The starting design is a 67-residue minibinder against the ferric uptake regulation protein from Spirosomataceae.

Starting binder: SRKLEIEATFTLRLRDGDEDFTVTVTEIIDVPKSNDPEAFDRALDRAFAALKRKMLARAAAERARRQ

Target: MVIKKEPTLYDQAREVLDSKIEEMGLRKTQERYRILEEIYKREDHFEIEDLFDSMLQQNFNVSKATVYNVVELLTEIGLVIRHNFGNKNAARYEKAFGRRQHSHIICTKCNKVVEFCDPRLLLIQNTVEKYSGITIKDHSLVFYGVCDNESCQKK

Folding the sequences together gives this model.
């Protein structure tokens, strides 16, 4: 008897990537799937440089340009989300699957990103859609502030 | 007091339209310096109320522009 485990978030994302690659007439390359897998192991936001460094440390030989191009492809097809959190540094990314709709709080001194989910946002969205004749297709909500934690000042 | 800057972007579509449009709003909310969680929660209430008002105003303006 074979007991089938529930698919992981990576398993689900891989099926989407398979489908989109075939639809777009692209070849399956190990680099795309390995980068996708590495992204889906992460629980938080990342920059391209951090992802690239991590893969080098694991002896996976890819160029930074390849990592960037694959991440942009994954973003285009909806497997990765890009954030620009109002700083002038590199964009930040995260996996798209398995994330509840959430908002972000950014410390402007240490750049720590805190995720939060507040039901008032959902209620506002529902009210606006119900009474205004609009559909909200997507949203990005970011709060900028400064941490109360004194350890933040050390950075 | 502390300041929270809110930046919100919504991608919207009028139900009778076939074109998306975006709305970006910003607010600055003063949060009392106290360590009172209720003060922070009230600041969030004000922030969400402001966001709702601006979204409704922008939707109404876009609808009027198309009429």
């Amino acid at each position: 008897m074979v007991i089938k485990k529930e698919p992981t978030l990576y398993d689900q994302a891989r099926e989407v990537l398979d489908s989109k690659i075939e639809e777009m007439g692209l070849r399956k390359t190990q680099e795309r799937y390995r980068i996708l897998e590495e992204i889906y192991k992460r629980e938080d936001h990342f920059e391209i440089e951090d992802l690239f460094d991590s893969m080098l440390q694991q002896n996976f030989n890819v160029s930074k340009a390849t990592v960037y191009n694959v991440v942009e492809l994954l973003t285009e097809i909806g497997l990765v989300i890009r954030h620009n959190f109002g700083n002038k540094n590199a964009a930040r990314y995260e996996k798209a699957f398995g994330r509840r709709q959430h908002s972000h709080i950014i410390c402007t001194k240490c750049n720590k990103v805190v995720e939060f989910c507040d039901p008032r946002l959902l209620l506002i969205q529902n009210t606006v859609e119900k009474y205004s004749g609009i559909t909200i297709k997507d949203h990005s909500l970011v709060f900028y502030g400064v941490c109360d934690n004194e350890s933040c000042q050390k950075k | 007091s502390r300041k929270l800057e809110i930046e919100a972007t919504f991608t919207l579509r009028l139900r009778d339209g076939d074109e998306d449009f975006t709305v970006t709003v910003t607010e600055i909310i003063d949060v009392p310096k106290s360590n009172d969680p209720e003060a922070f929660d009230r600041a969030l209430d004000r922030a969400f109320a402001a966001l709702k008002r601006k979204m409704l105003a922008r939707a109404a303006a876009e609808r009027a522009r198309r009429q």

The binder's first strand pairs with the target's strand from T135 to Y144. Its helix lies against a target helix, with D41 and D45 forming salt bridges to target R120 and F48 resting on target D118, R120, L121 and I124. Throughout, residues numbered above 100 are the target's and the rest are the binder's.

Every structure and effect reported here is computed, not measured. Each round mutates the incumbent, the best design so far, and only improvements are carried forward.

## Round 1: T9L/L14V/R15Q

T9 pairs with the backbone of target S140, L14 grazes G133 and I134, and R15 hydrogen-bonds to E129 and G133. Is this variant predicted to bind more tightly than the start?

No, about as tightly. L9 keeps the pairing, which needs no particular side chain. V14 settles against I134 while Q15 loses its hold, changes that may offset each other.

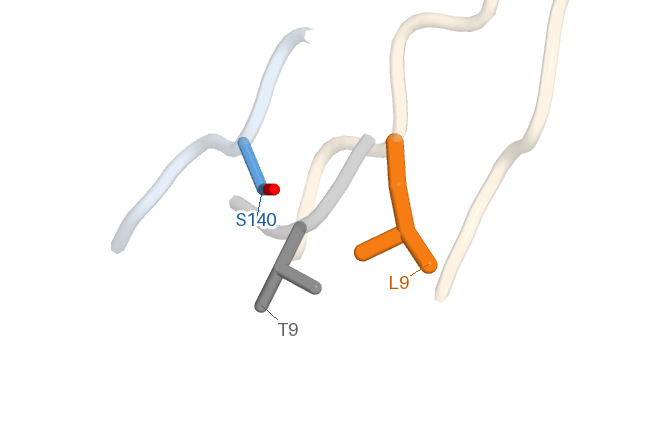
T9L beside target S140, with the old side chain gray, the new one orange and the target blue. In every panel, a dashed line is a polar contact in that particular model; only those that persist from model to model count as bonds in the text.

## Round 2: A8D/A47M

A8 brushes target S140 and L141, and A47, on the helix, has no stable contact. Suppose A8D/A47M is introduced: what happens to predicted binding?

Probably little. D8 hydrogen-bonds to H139 and M47 reaches F143, while M55 leaves I136. Added contacts need not add up to a better interface.

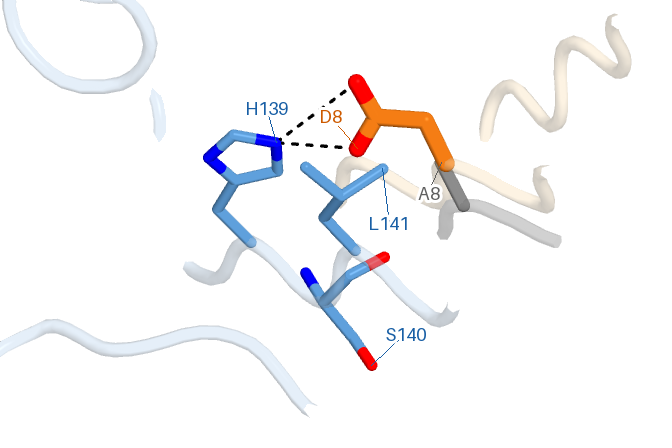
A8D with target H139, S140 and L141.

## Round 3: A47N/F48E/L51K

In the helix, A47 is free, F48 covers the patch around target L121 and I124, and L51 skims L141. Does this variant represent a predicted improvement?

No, a regression, and the binder can no longer be placed reliably. There are no contacts to interpret, though putting charges against a largely hydrophobic patch is a plausible cause.

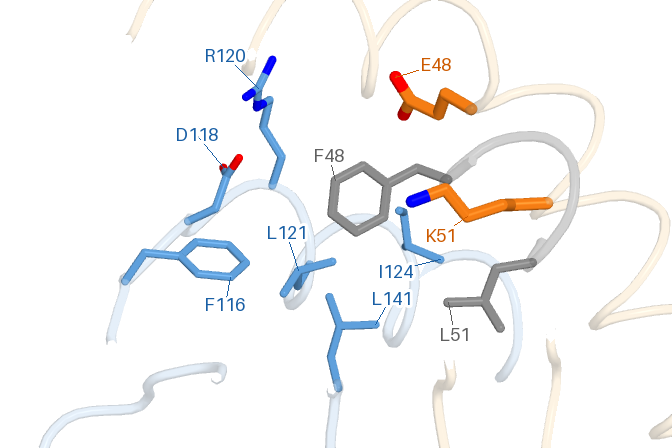
F48E/L51K with target R120, L121, I124 and L141.

## Round 4: I6F/A59V

I6, on the first strand, rests on target F143, and A59, on the helix, meets I134. How does I6F/A59V rate as a modification?

Highly beneficial, by prediction, and it becomes the incumbent. F6 spreads across I105, F143, Y144 and G145, while V59 only grazes V128 and S132. The strand pairing, or register, shifts by two residues: E7 replaces E5 opposite Y144, and T9 replaces E7 opposite V142. The broad ring may anchor this arrangement, but neither mutation is tested alone.

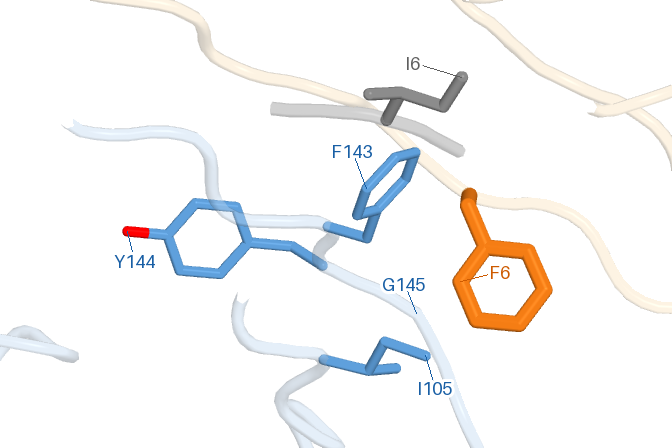
I6F with target I105, F143, Y144 and G145, the old binder laid onto the new pose.

## Round 5: S1N/D20Y/R63T

S1 is free, D20 forms a salt bridge with target K137, and R63 touches I134 and hydrogen-bonds to the S132 backbone. Is the variant expected to bind more tightly than the incumbent?

No, less tightly. N1 stays free, Y20 meets K137 without a complementary charge, and the short T63 hardly reaches I134. Losing either polar interaction could account for the decline.

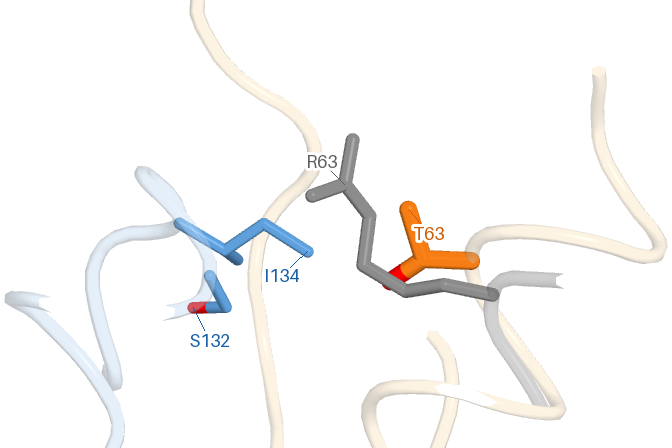
R63T with target S132 and I134.

## Round 6: T11D/L12M/L51I

T11 pairs with target S140, L12 nestles among V128, I136 and H139, and L51 skims L141. If all three are mutated, what happens to modelled binding?

It probably weakens sharply. Yet D11 keeps the pairing, M12 trades H139 for Q125, and I51 brushes I124. These modest changes do not explain so large a loss.

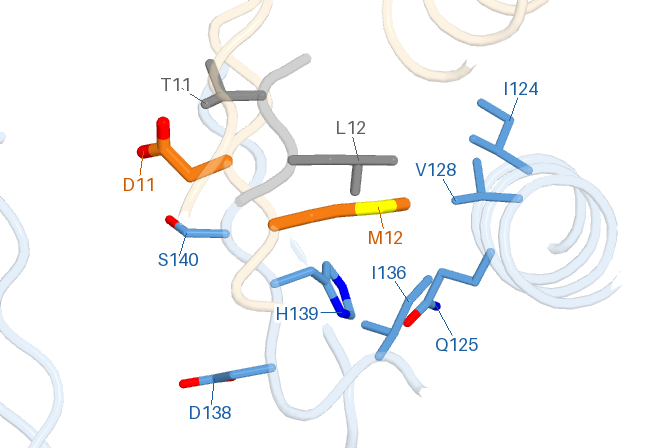
T11D/L12M with target Q125, V128, I136, H139 and S140.

## Round 7: F40H/K52E/R63K

Along the helix, F40 has no steady partner, K52 lies on target I124, and R63 holds S132 and I134. Is this variant an improvement in predicted binding?

Yes, and it becomes the incumbent. E52 keeps I124 and adds a hydrogen bond to T127, while H40 stays free and K63 preserves the arginine's contacts. The new bond is a plausible reason, though it is not isolated.

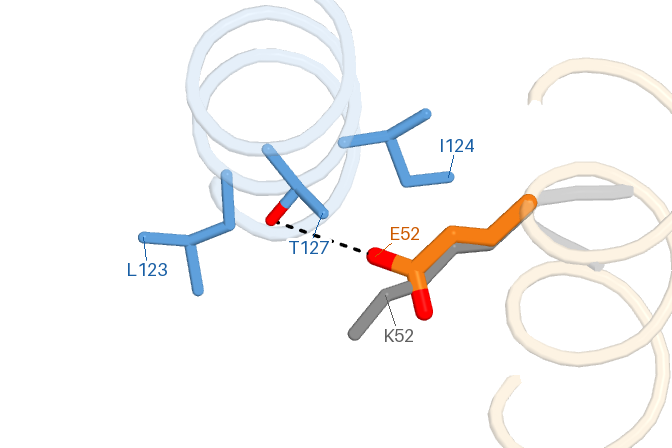
K52E with target L123, I124 and T127.

## Round 8: T9V/F48L

T9 pairs with target V142, and F48 now fills a site lined by F116, D118, R120, L121, I124 and L141. How does T9V/F48L rate for predicted binding?

Very harmful, most likely. L48 retains only R120 and I124, and the strand slips back to its starting register, with V9 opposite S140. The smaller leucine may leave this design too loosely anchored, although V9 could contribute.

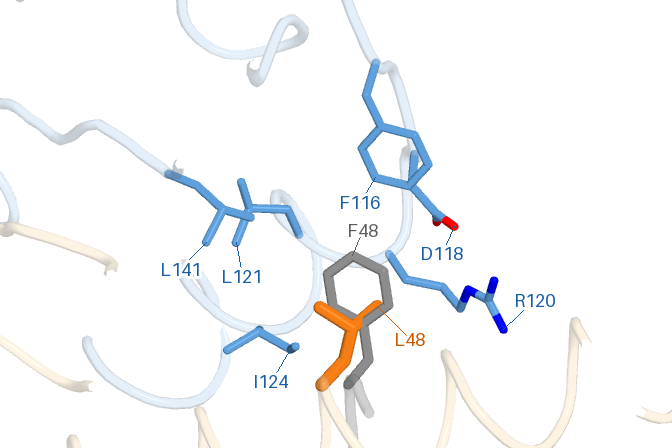
F48L with target F116, R120, L121, I124 and L141.

## Round 9: D45S/F48L/A60R

D45 forms a salt bridge with target R120, F48 fills the neighbouring site, and A60 is free. Is this variant predicted to bind more tightly than the incumbent?

No, far less tightly. S45 scarcely meets R120, L48 again holds only R120 and I124, and R60 finds no partner. The register reverts, and the recurrence makes F48L the main suspect.

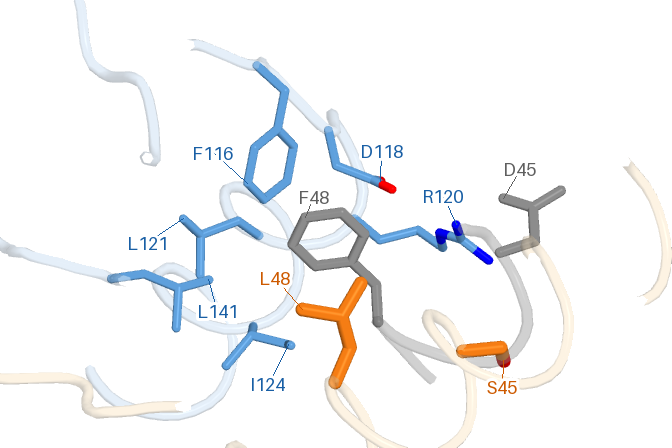
D45S/F48L with target D118, R120, L121 and I124.

## Round 10: F6Q/L56A

F6 covers target I105 and F143 through G145, while L56 lies along T127, V128 and Y131. Suppose both are replaced: what is expected of binding?

It probably weakens. Q6 only skims Y144 through V146, and A56 just reaches V128. Both mutations remove hydrophobic surface, so either may be responsible.

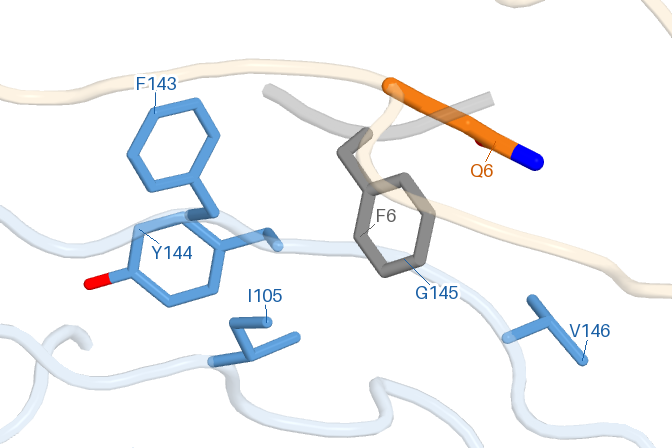
F6Q with target I105 and F143 through V146.

## Round 11: L44M/F48L/A60R

L44 and F48 both touch target F116, with F48 extending to L121 and L141, and A60 is free. Does this variant improve modelled binding?

No, it is a large regression. M44 lies on R120 and F143, L48 keeps only R120 and I124, and R60 is unengaged. The old register returns, suggesting that methionine cannot make up for the missing ring in this design.

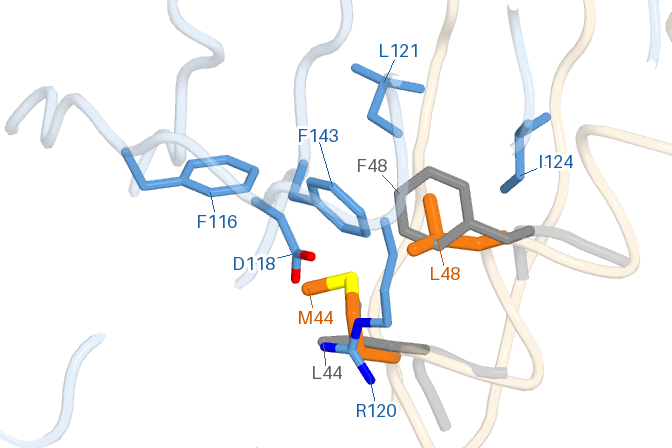
L44M/F48L with target F116, R120, I124 and F143, the old binder laid onto the new pose.

## Round 12: L4V/E5D/A8N

Early in the first strand, L4 touches target D148, E5 grazes Y144 through V146, and A8 sits against F143. How does this set of mutations rate?

Very harmful, by prediction. The shorter V4 and D5 lose contact, while N8 stays on F143. A loosened strand end, or a polar amide pressed against an aromatic ring, could be the cost.

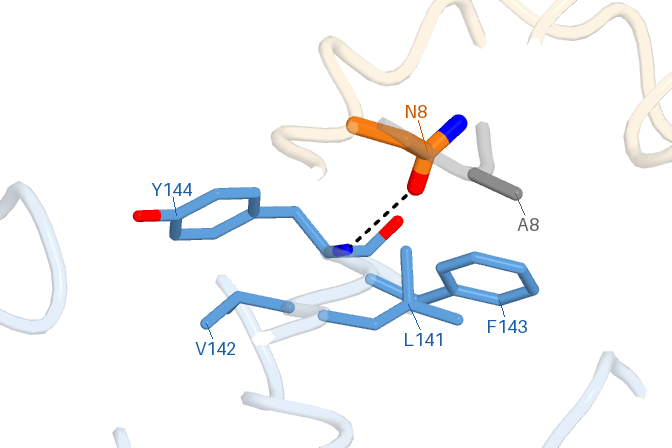
A8N with target L141 through Y144.

## Round 13: D45S/A47V/A60R

D45 pairs its charge with target R120, while neither alanine makes steady contact. Is this variant computed to bind more tightly than the incumbent?

Yes, more tightly, and it takes over as incumbent. S45 hydrogen-bonds to R120, V47 brushes F143, and R60 bonds to the Y131 backbone. M55 and V59 close onto V128 as L56 leaves it, so the helix may be better seated. D45S/A60R also appears in round 9, where it comes with F48L instead of A47V: a losing set need not condemn all its members.

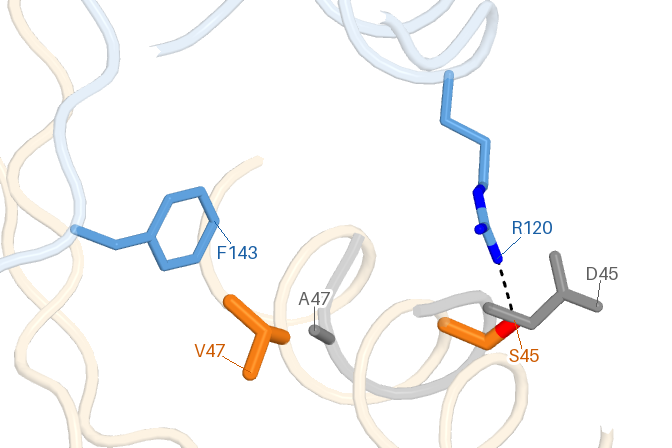
D45S/A47V with target R120 and F143.

## Round 14: R13Q/L14D

R13 pairs through its backbone with target K137 and D138, and L14 rests on I134 and I136. With R13Q/L14D introduced, what happens to predicted binding?

It probably weakens greatly. Q13 still touches K137 but loses the pairing, and D14 only grazes I134 and T135. A carboxylate suits those isoleucines poorly and may pry this end of the strand away.

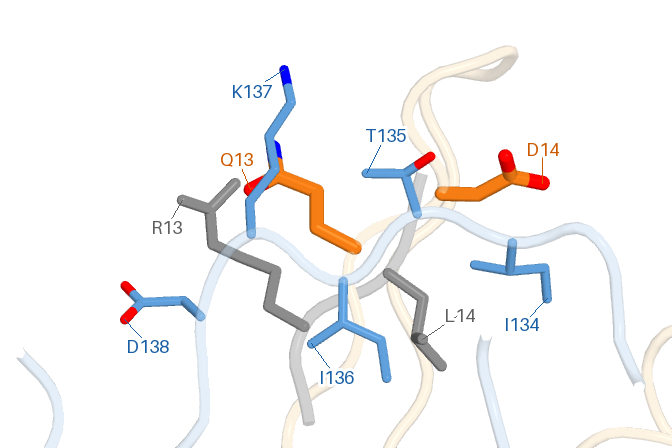
R13Q/L14D with target I134 through D138.

## Round 15: E7F/F48D

E7 pairs with target Y144, and F48 occupies its site beside D118. Is E7F/F48D a predicted improvement?

No, a regression. F7 preserves the pairing, but D48 holds only R120 and I124 and brings its negative charge close to D118. S45 and R60 lose their hydrogen bonds. Repulsion and lost hydrophobic contact are the likely causes.

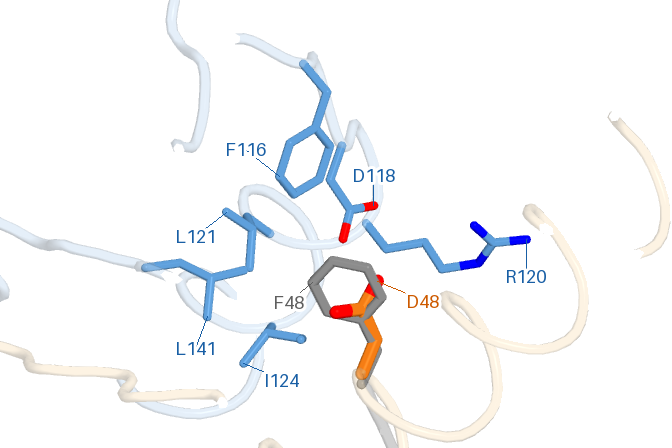
F48D with target D118, R120, L121 and I124.

## Round 16: L44M/F48L

L44 now only brushes target D118, R120 and F143, while F48 still fills its site. How does L44M/F48L rate for predicted binding?

Neutral, most likely, so the incumbent stays. L48 again keeps only R120 and I124, but M44 covers F116 and F143, V47 presses on F143, and the pose holds. This variant differs from that of round 11 only by D45S/A47V. Since S45 does not rescue L48 in round 9, V47, perhaps together with M44, seems to supply the missing support.

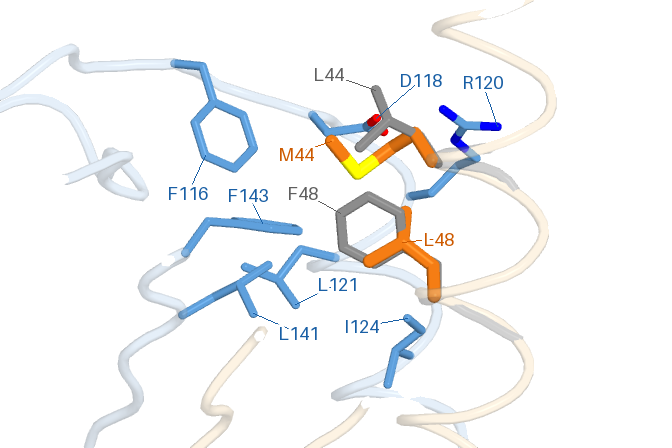
L44M/F48L with target F116, R120, I124 and F143.

## Round 17: E5Y/E7L/A8K

E5 skims target Y144 through V146, E7 pairs with Y144, and A8 tucks against F143. Is this variant expected to bind more tightly than the incumbent?

No, far less tightly. Y5 remains peripheral, L7 touches F143 but loses the pairing, and K8 lies on Y144. F6 lets go of I105 and G145. Lysine may be too long for the alanine's place, disturbing the strand.

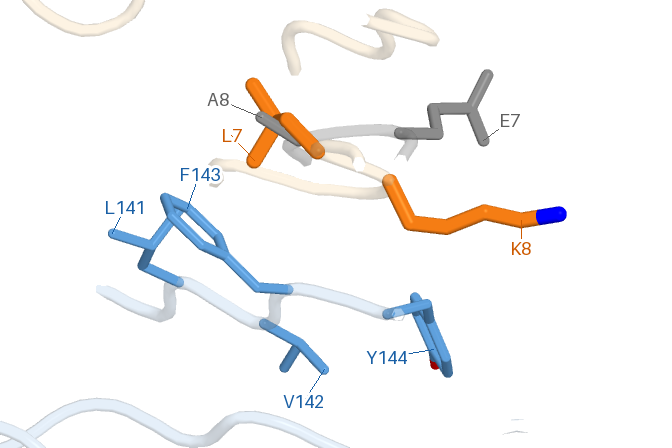
E7L/A8K with target L141 through Y144, the old binder laid onto the new pose.

## Round 18: L56I/V59A

Late in the helix, L56 leans on target Y131 and V59 on V128. Suppose L56I/V59A is introduced: how does modelled binding respond?

It probably weakens severely. Both new side chains make only glancing contact, F6 leaves I105, and the starting register returns. Helix packing thus appears to help set the strand's position, and A59V may have mattered in round 4 more than its light contacts suggest.

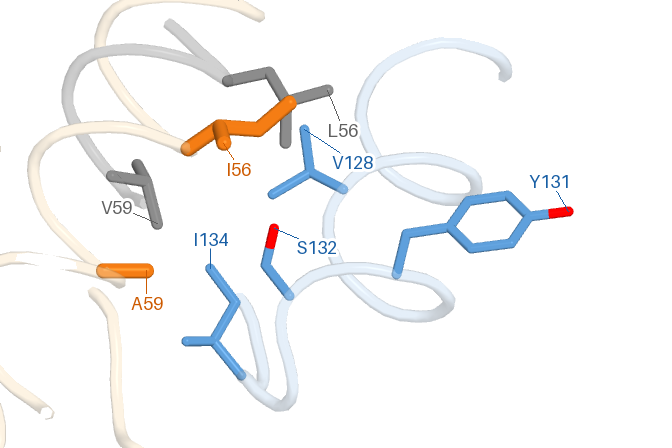
L56I/V59A with target V128, Y131, S132 and I134.

## What the target wants

The best design is that of round 13, carrying I6F/F40H/D45S/A47V/K52E/A59V/A60R/R63K. It is predicted to bind far better than the start, with a confidently modelled interface.

Final binder: SRKLEFEATFTLRLRDGDEDFTVTVTEIIDVPKSNDPEAHDRALSRVFAALERKMLARVRAEKARRQ

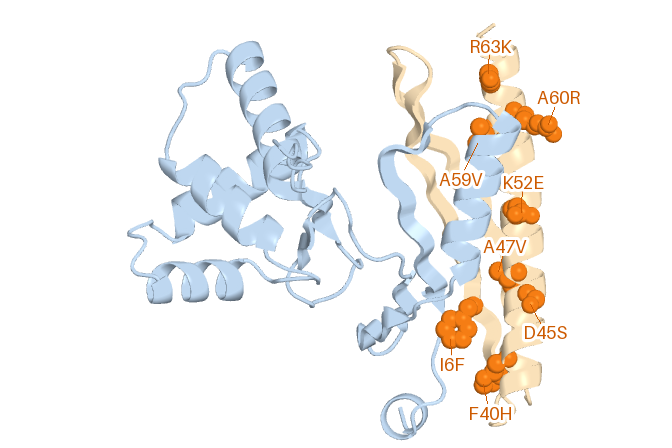
The final complex, with the target pale blue, the binder pale orange and side chains that differ from the start as orange spheres.

The predictions favor a binder strand whose positions 7, 9, 11, 13 and 15 pair with the target backbone from Y144 down to T135. Between them, the preferred side chains are nonpolar: an aromatic ring at 6 against I105 and F143, a small alanine at 8, and leucines at 12 and 14 near I136. F10, never varied, joins this face against L121, I124 and L141.

On the helix, they favor phenylalanine at 48, with leucine tolerated only alongside supporting neighbours, and leucine at 56 and valine at 59 against target Y131 and V128. Polar groups suit the rim: aspartate at 41 and serine or aspartate at 45 for R120, glutamate at 52 for T127, and long basic side chains at 60 and 63 for the backbone of Y131 and S132.

They disfavor sets that put charge at 14 or 48, lysine at 8, or smaller side chains at 56, 59 or 63, as well as those that remove the ring at 6 or restore the starting register. Because every round combines mutations, these single-position preferences remain inferences.